User: The target is a SnoaL-like polyketide cyclase from Nannocystis.

Target sequence: MSIDANKELVRRLVEAINRDDAAAFEALVAPEFLLRDAVVPTPRGPAGFREAAAVFHAAFPDFEETAEDVIAEGDKVVLRWTARGTHRGEFLGVAPTGRVIGFSGMAVFRVADGKFVESWQCHDRQGMLRQLERAAACEGGGGR

Starting nanobody, numbered sequentially: EVQLVESGGGLVQAGGSLRLSCVASGITDDLGIMAWYRQPPGNERDWVATIAGRYTAYADSVKGRFTVSRDNAKNTLYLQMNSLEPEDTATYYCWDKSRKIWGQGTLVTVSS

In silico complex, binder last:
Amino acid sequence: MSIDANKELVRRLVEAINRDDAAAFEALVAPEFLLRDAVVPTPRGPAGFREAAAVFHAAFPDFEETAEDVIAEGDKVVLRWTARGTHRGEFLGVAPTGRVIGFSGMAVFRVADGKFVESWQCHDRQGMLRQLERAAACEGGGGR
Amino acid sequence: EVQLVESGGGLVQAGGSLRLSCVASGITDDLGIMAWYRQPPGNERDWVATIAGRYTAYADSVKGRFTVSRDNAKNTLYLQMNSLEPEDTATYYCWDKSRKIWGQGTLVTVSS
Repeated sequence: MSIDANKELVRRLVEAINRDDAAAFEALVAPEFLLRDAVVPTPRGPAGFREAAAVFHAAFPDFEETAEDVIAEGDKVVLRWTARGTHRGEFLGVAPTGRVIGFSGMAVFRVADGKFVESWQCHDRQGMLRQLERAAACEGGGGR
Repeated sequence: EVQLVESGGGLVQAGGSLRLSCVASGITDDLGIMAWYRQPPGNERDWVATIAGRYTAYADSVKGRFTVSRDNAKNTLYLQMNSLEPEDTATYYCWDKSRKIWGQGTLVTVSS
């Protein structure tokens, strides 16, 4: 697989995440796929990855992820991503605040036979938690 | 071509219950991320509830009173609405986020 082909797989994955496209997950993600460092523990394979994304979609109904940088070498692709969503559901123990929350992170994907077989995730968890905590404090005062 | 058709709306007295259905036609895979929205008379469309995989989330105004669920074998999304209040009066729409498709809406009127 070429470096450019591997980068395109990651861009297609971001679109699949945003649309919750079950067929795209099956096409892009190997049955043995392991998602390391997920926000919540997930099963292997395309269903597991889709379930990891569902956590965000449930709490943030307008959740949308953007691929900011895609860097590839050998059988690995690095994705630097951002996302936004309105905090409508309980997330990481924080009650909904109604505010727009920004997310960012990076992931390394390993590609084999045109599919993702493994990924290491790193979220800017501290940045995300600060926004949730700040929003929760303001919520206590607002009512709107 | 996927189409969403809501049903189950009607007139109900405060404190009553209704169950809304949203049938998706033209689906060859599962429903994906589905949501209910409502548009009160003269107002904008407001989010009510989302179901994504096994996860659900609800607007504060309906939490504890409304339950979203689905039956993938029937390609149907449900909204069970209990303890209805006059403020719940609205046209209710199902939303398929995965395909970016709205249903036509079903009117719910809650009388005092």

Expert: All structures and binding effects here are inferred by computation, not observed.

User: Do the nanobody swaps D30F, G32L, A52M and G53S increase binding, decrease it or leave it unchanged?

Expert: Predicted binding decreases sharply. Phenylalanine cannot keep Asp30's salt bridge to the target's Arg50, and methionine may crowd the target's Ala54 and Ala58, where Ala52 sits. No reliable pose emerges, so these reasons are inferences. The starting design stays.

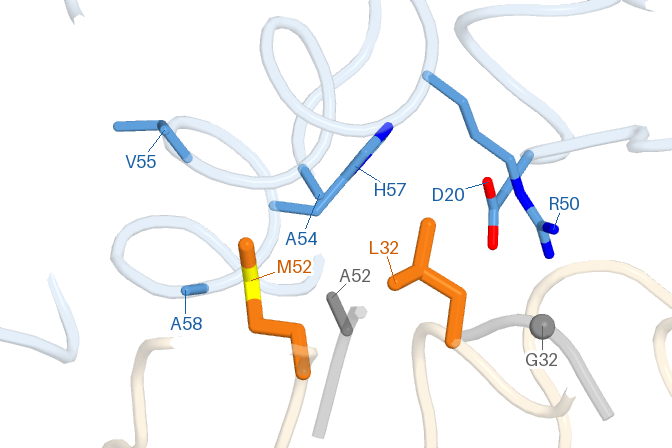
A52M and G32L near target Asp20, Arg50, Ala54 and Ala58, with old side chains gray, new ones orange and target residues blue. Dashes in these pictures mark polar contacts in a single prediction; the text counts only contacts that most of the models share.

User: Is the design with G32P, I33A, K97N and K100R a stronger or weaker binder than the start?

Expert: Stronger, by prediction. In CDR3, Asn97 gives up lysine's hydrogen bonds to the target's His57 and Pro61, but keeps the one to the Phe63 backbone and packs against Pro61 and Asp62. Arg100 adds a salt bridge to the target's Glu64.

In CDR1, Ala33 preserves isoleucine's contacts with the target's Asp20 and His57, while Pro32, like glycine, only grazes the surface. The binder's Leu31 gains a backbone hydrogen bond to the target's Arg50. No swap can be credited alone, and all four carry forward in the best design so far.

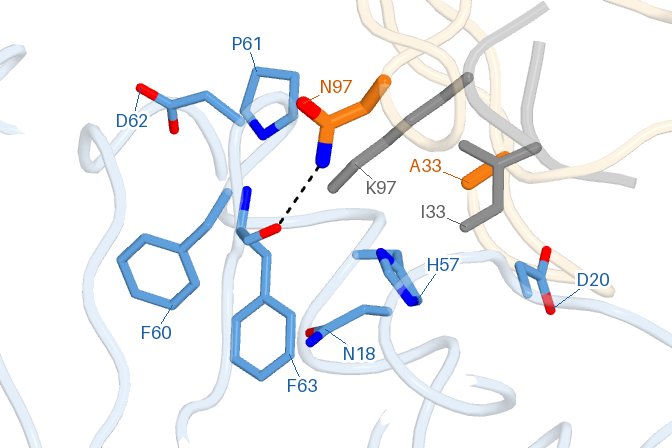
K97N and I33A near target Asp20, His57, Pro61, Asp62 and Phe63.

User: How does adding D29H, L31P, Y55K and N97S change binding?

Expert: The design is predicted to bind far more weakly, with no dependable pose. Histidine removes a negative charge near the target's Asp21, but proline may distort Leu31's backbone bond, and lysine puts a charge where Tyr55 covers the target's nonpolar Ala54, Val55 and Ala58. None is kept.

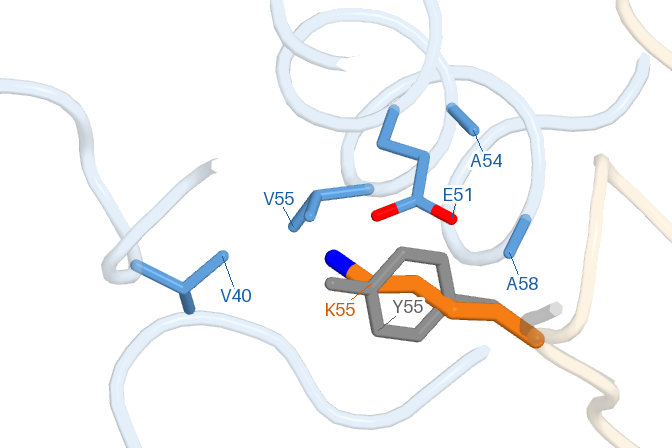
Y55K, overlaid on the earlier pose, near target Ala54, Val55 and Ala58.

User: Does binding rise, fall or hold with D30Y, P32W, T50I and N97I?

Expert: It is predicted to fall steeply, and the placement becomes uncertain. Tyrosine lacks the charge to pair with the target's Arg50, and isoleucine lacks the amide with which Asn97 can hydrogen-bond to the target's backbone. These swaps are dropped.

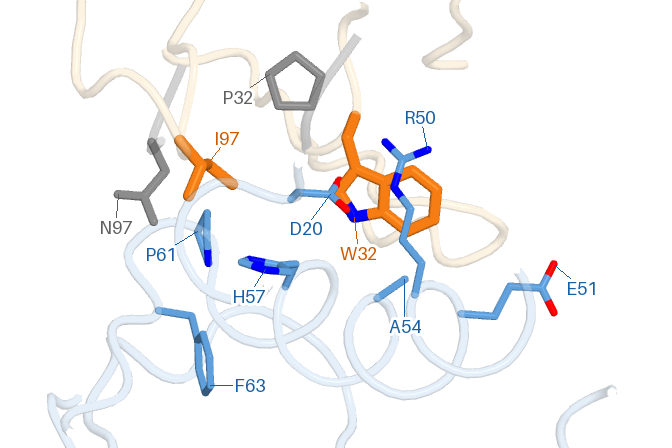
N97I and P32W, overlaid on the earlier pose, near target Asp20, Arg50, Pro61 and Phe63.

User: Do D30Y, T50Y, R54H and R100S make a stronger or weaker binder?

Expert: Much weaker, as modelled, without a trustworthy pose. The swaps remove the binder's side of three salt bridges, to the target's Arg50, Glu51 and Glu64. Tyrosine may also be too large where the binder's Thr50 meets the target's Ala58 and Pro61. The best design so far stands.

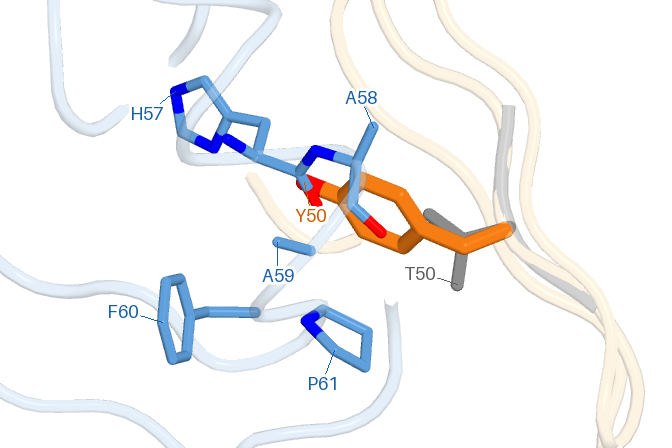
T50Y, overlaid on the earlier pose, near target His57, Ala58 and Pro61.

User: How does the design with P32K and R100K compare with the best design so far?

Expert: It is predicted to bind more tightly. Where proline makes only glancing contact, Lys32 lies against the target's Asp20 and hydrogen-bonds to its backbone, though it also approaches the positive Arg50. Lys100 loses the bridge to the target's Glu64, so that bridge appears dispensable.

Elsewhere, the binder's Ser98 gains a hydrogen bond to the target's Asn18 backbone, and Thr50 loses its packing on the target's Pro61. Two like-charge pairings disappear: binder Asp29 with target Asp21, and binder Arg99 with target Arg19. Lys32's contacts plausibly help, but neither swap is tested alone. Both carry forward.

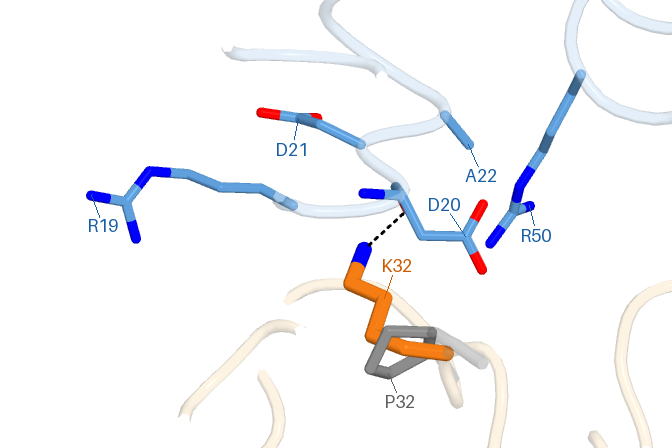
P32K near target Arg19, Asp20, Asp21 and Arg50.

User: Do L31P, A33V, Y55T and S98P raise binding, lower it or leave it alone?

Expert: They lower predicted binding greatly, leaving the pose unresolved. Proline has no hydrogen-bond donor to replace Ser98's links to the target's Asn18 and Arg19, and threonine offers less packing surface than Tyr55. Valine's size is an unlikely cause, since the larger isoleucine fits position 33 in the starting design. None is retained.

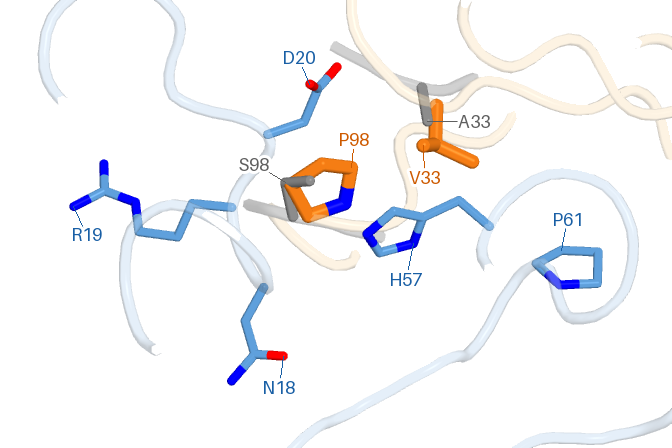
S98P and A33V near target Asn18, Arg19, Asp20 and His57.

User: Is the D30R, A52G, N97Q and S98G design stronger or weaker?

Expert: Far weaker, by prediction, and it cannot be placed reliably. Arg30 would face the target's Arg50 with a like charge. The glycines remove Ser98's hydroxyl and the methyl that Ala52 rests against the target's Ala54, His57 and Ala58. The swaps are discarded.

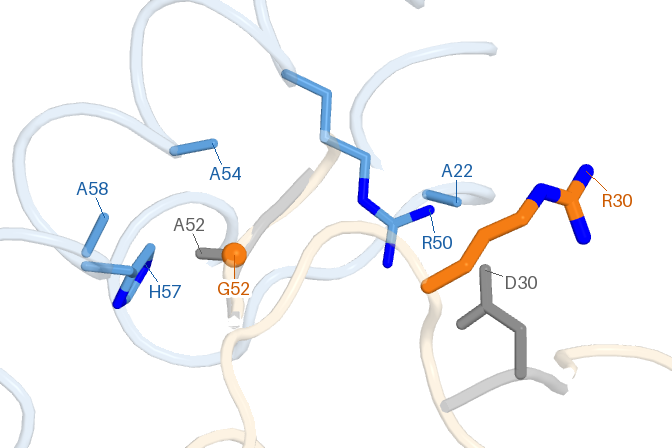
A52G and D30R, overlaid on the earlier pose, near target Arg50, Ala54, His57 and Ala58.

User: How does the design bind with K32Y, T50V, Y55L and S98T?

Expert: Much more weakly, the predictions say, with no settled pose. Tyrosine lacks Lys32's flexible, charged reach toward the target's Asp20. The other swaps are fairly mild, and the contacts don't single out a cause. The best design so far is unchanged.

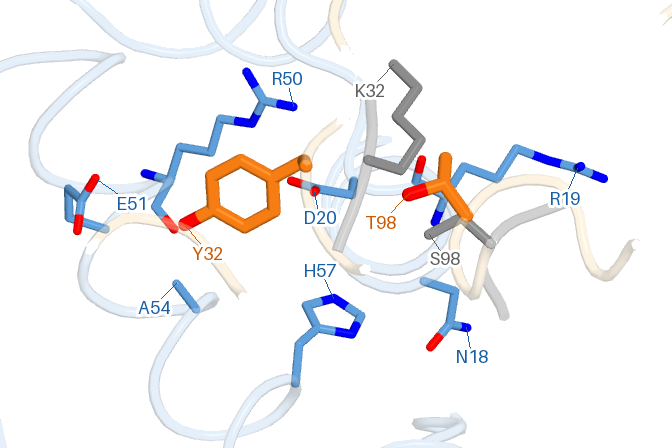
K32Y and S98T, overlaid on the earlier pose, near target Asn18, Arg19 and Asp20.

User: Is binding increased, decreased or unchanged by D30S and S98Y?

Expert: Greatly decreased, as computed, and the docking is uncertain. Serine cannot form a salt bridge with the target's Arg50, and tyrosine carries its hydroxyl much farther out than Ser98, probably overshooting the target's Asn18 and Arg19 backbone. Either could be responsible, and neither is kept.

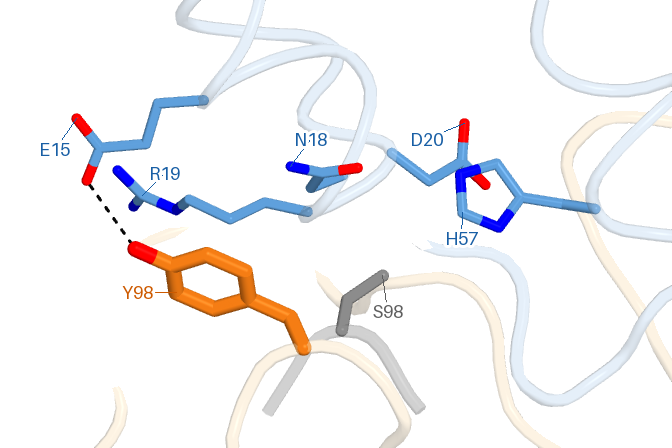
S98Y near target Asn18, Arg19 and Asp20.

User: Are D30T, A33G, A52G and G53A stronger or weaker together?

Expert: They are predicted to be much weaker, with no convincing pose. Besides losing the charge at position 30, the binder loses two methyl groups that touch the target's His57. Glycines may also loosen both loops. These swaps are left behind.

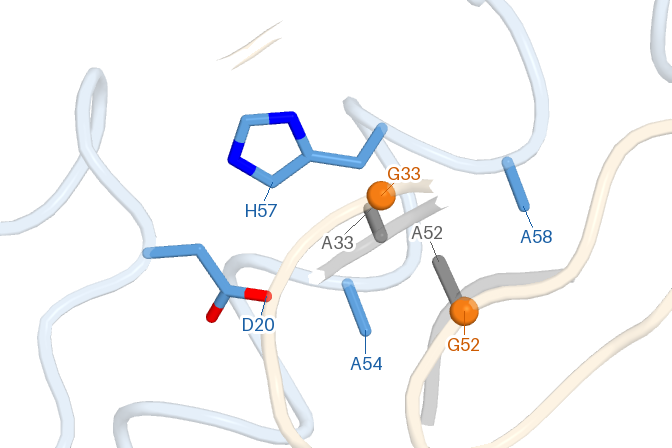
A52G and A33G, overlaid on the earlier pose, near target Asp20, Ala54, His57 and Ala58.

User: How does the K32G, A33V, A52G and N97K design compare?

Expert: It is expected to bind far more weakly, and its position is unclear. Gly32 and Lys97 both occur in the starting design, so neither rules out docking by itself. Undoing their replacements while altering both alanines beside the target's His57 may remove too much support. The best design so far stays.

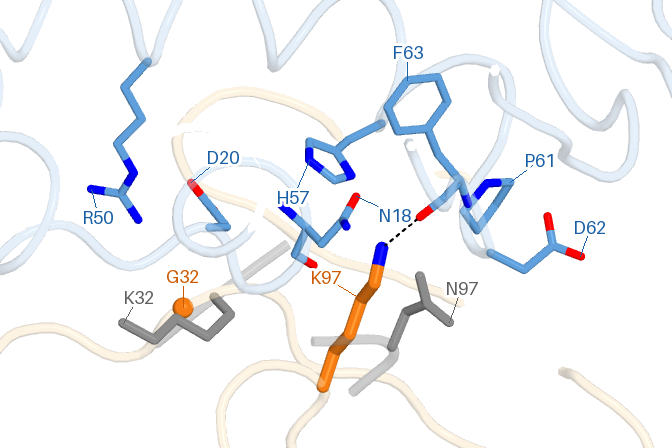
N97K and K32G near target Asp20, His57, Pro61 and Phe63.

User: Does binding go up, go down or stay level with K32R, Y55R, N97F and S98T?

Expert: Predicted binding goes far down, with no firm pose. Arg32 keeps lysine's charge, but Arg55 brings a charge to the target's nonpolar Ala54 and Val55, and phenylalanine's ring cannot replace Asn97's hydrogen bond to the target's Phe63. None carries forward.

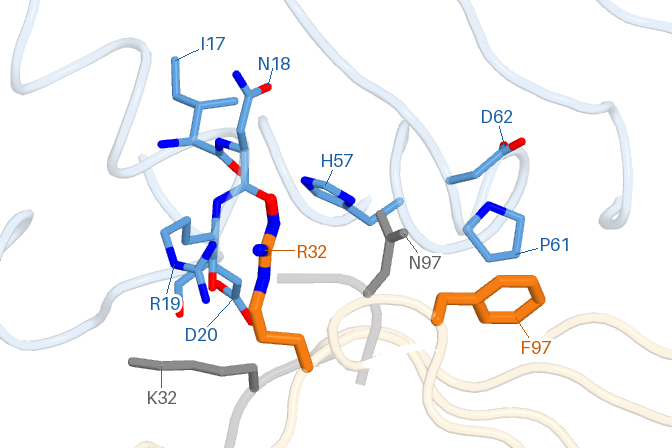
K32R and N97F near target Asp20, His57, Pro61 and Asp62.

User: Do A35H, T50I, A52V and Y55M give a stronger or weaker binder?

Expert: A much weaker one, by prediction, with no credible placement. Three swaps enlarge small side chains facing the target's stretch from Ala54 to Pro61 and may hold the surfaces apart, while methionine gives up Tyr55's flat ring. They are set aside.

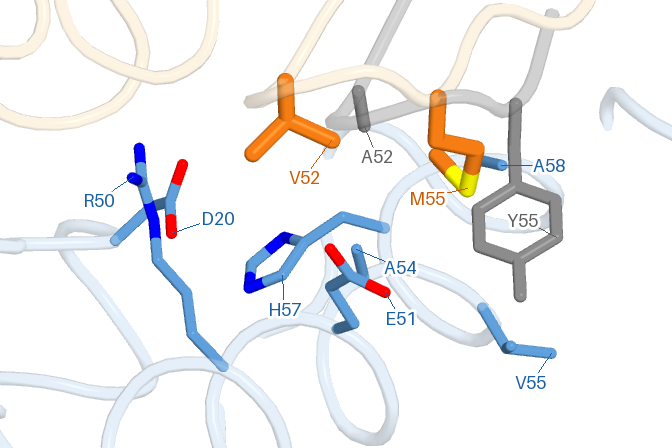
Y55M and A52V near target Ala54, Val55, His57 and Ala58.

User: How does the design fare with D30L, A33G, T50D and A52Y?

Expert: It is modelled as binding much more weakly, without a dependable pose. Leucine forfeits the bridge to the target's Arg50. Aspartate puts a charge beside the target's Ala58, and tyrosine probably overfills Ala52's place. None is adopted.

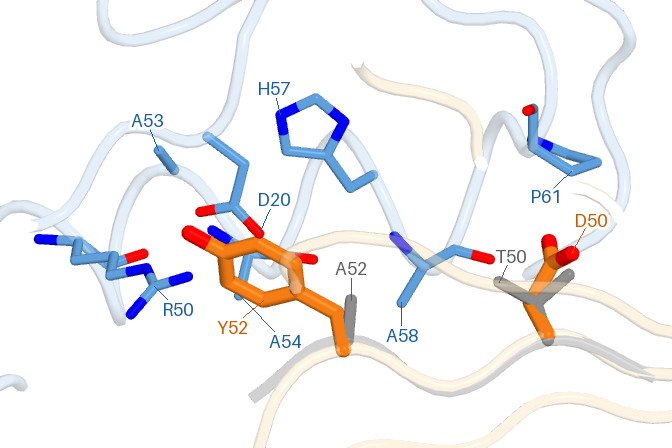
A52Y and T50D, overlaid on the earlier pose, near target Ala54, His57 and Ala58.

User: Do D30E, K32N, A35G and S98T increase binding, decrease it or make no difference?

Expert: They decrease predicted binding sharply, and the pose is uncertain. Glu30 keeps its charge and Thr98 its hydroxyl, so exact geometry may matter, or shorter Asn32 may miss the target's Asp20. The contacts cannot separate these possibilities. The best design so far holds.

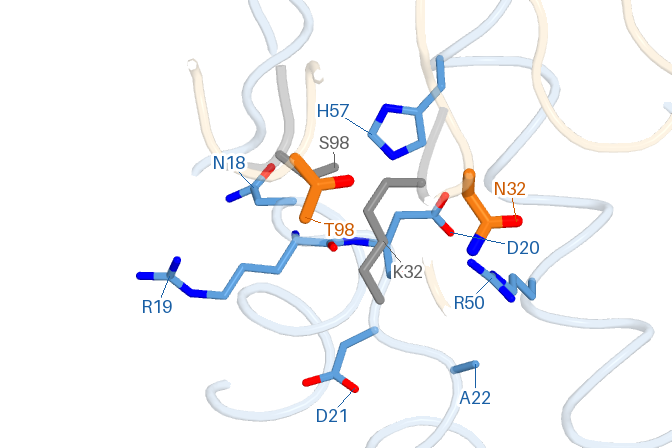
K32N and S98T, overlaid on the earlier pose, near target Asn18, Arg19 and Asp20.

User: Is the Y55D and N97G design stronger or weaker?

Expert: Far weaker, as predicted, with no reliable pose. Aspartate replaces Tyr55's packing on the target's Ala54 and Val55 with a negative charge near its Glu51. Glycine removes the side chain that meets the target's Pro61 and Asp62. Both swaps are dropped.

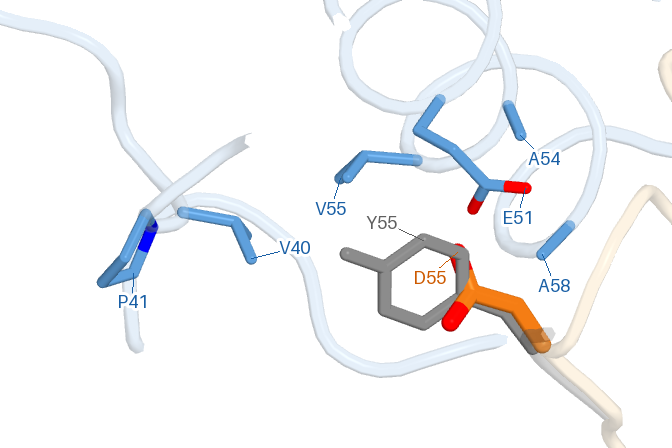
Y55D, overlaid on the earlier pose, near target Glu51, Ala54 and Val55.

User: Which design is best overall, and what does this target want from a binder?

Expert: The best differs from the start by G32K, I33A and K97N. Its predicted binding is far better, and its interface is modelled with confidence.

Final sequence: EVQLVESGGGLVQAGGSLRLSCVASGITDDLKAMAWYRQPPGNERDWVATIAGRYTAYADSVKGRFTVSRDNAKNTLYLQMNSLEPEDTATYYCWDNSRKIWGQGTLVTVSS

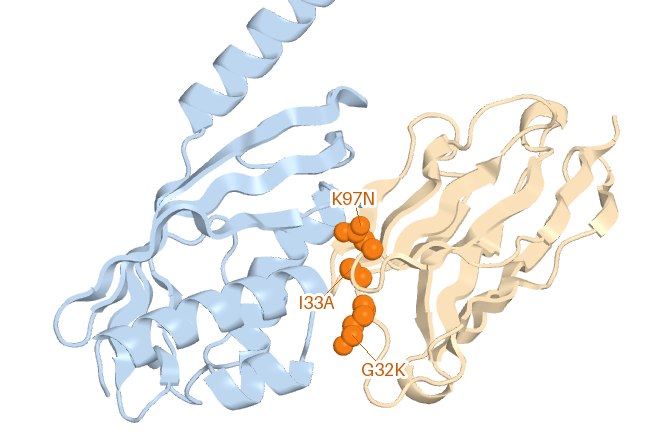
The final complex, with the target pale blue, the binder pale orange and side chains that differ from the start as orange spheres.

The predictions favor polar groups that meet the target's exposed backbone: the binder's Lys32 at Asp20, Ser98 at Asn18 and Arg19, Trp95 at Pro61, and Asn97 at Phe63. They also favor a short acidic side chain, Asp30, opposite the target's Arg50, supported by backbone hydrogen bonds from the binder's Leu31, Ala33 and Arg54.

Against the target's helix from Ala54 to Ala58, they favor small side chains at binder positions 33, 50 and 52, with Tyr55's ring covering Ala54 and Val55. The framework's Trp47 packs against the target's Pro61 and Arg88.

They disfavor designs that replace Asp30 or Ser98, add bulk at 50 or 52, strip Ala52 to glycine, or trade away Tyr55's ring. Because every swap comes with others, these preferences describe combinations and remain tentative for any single position.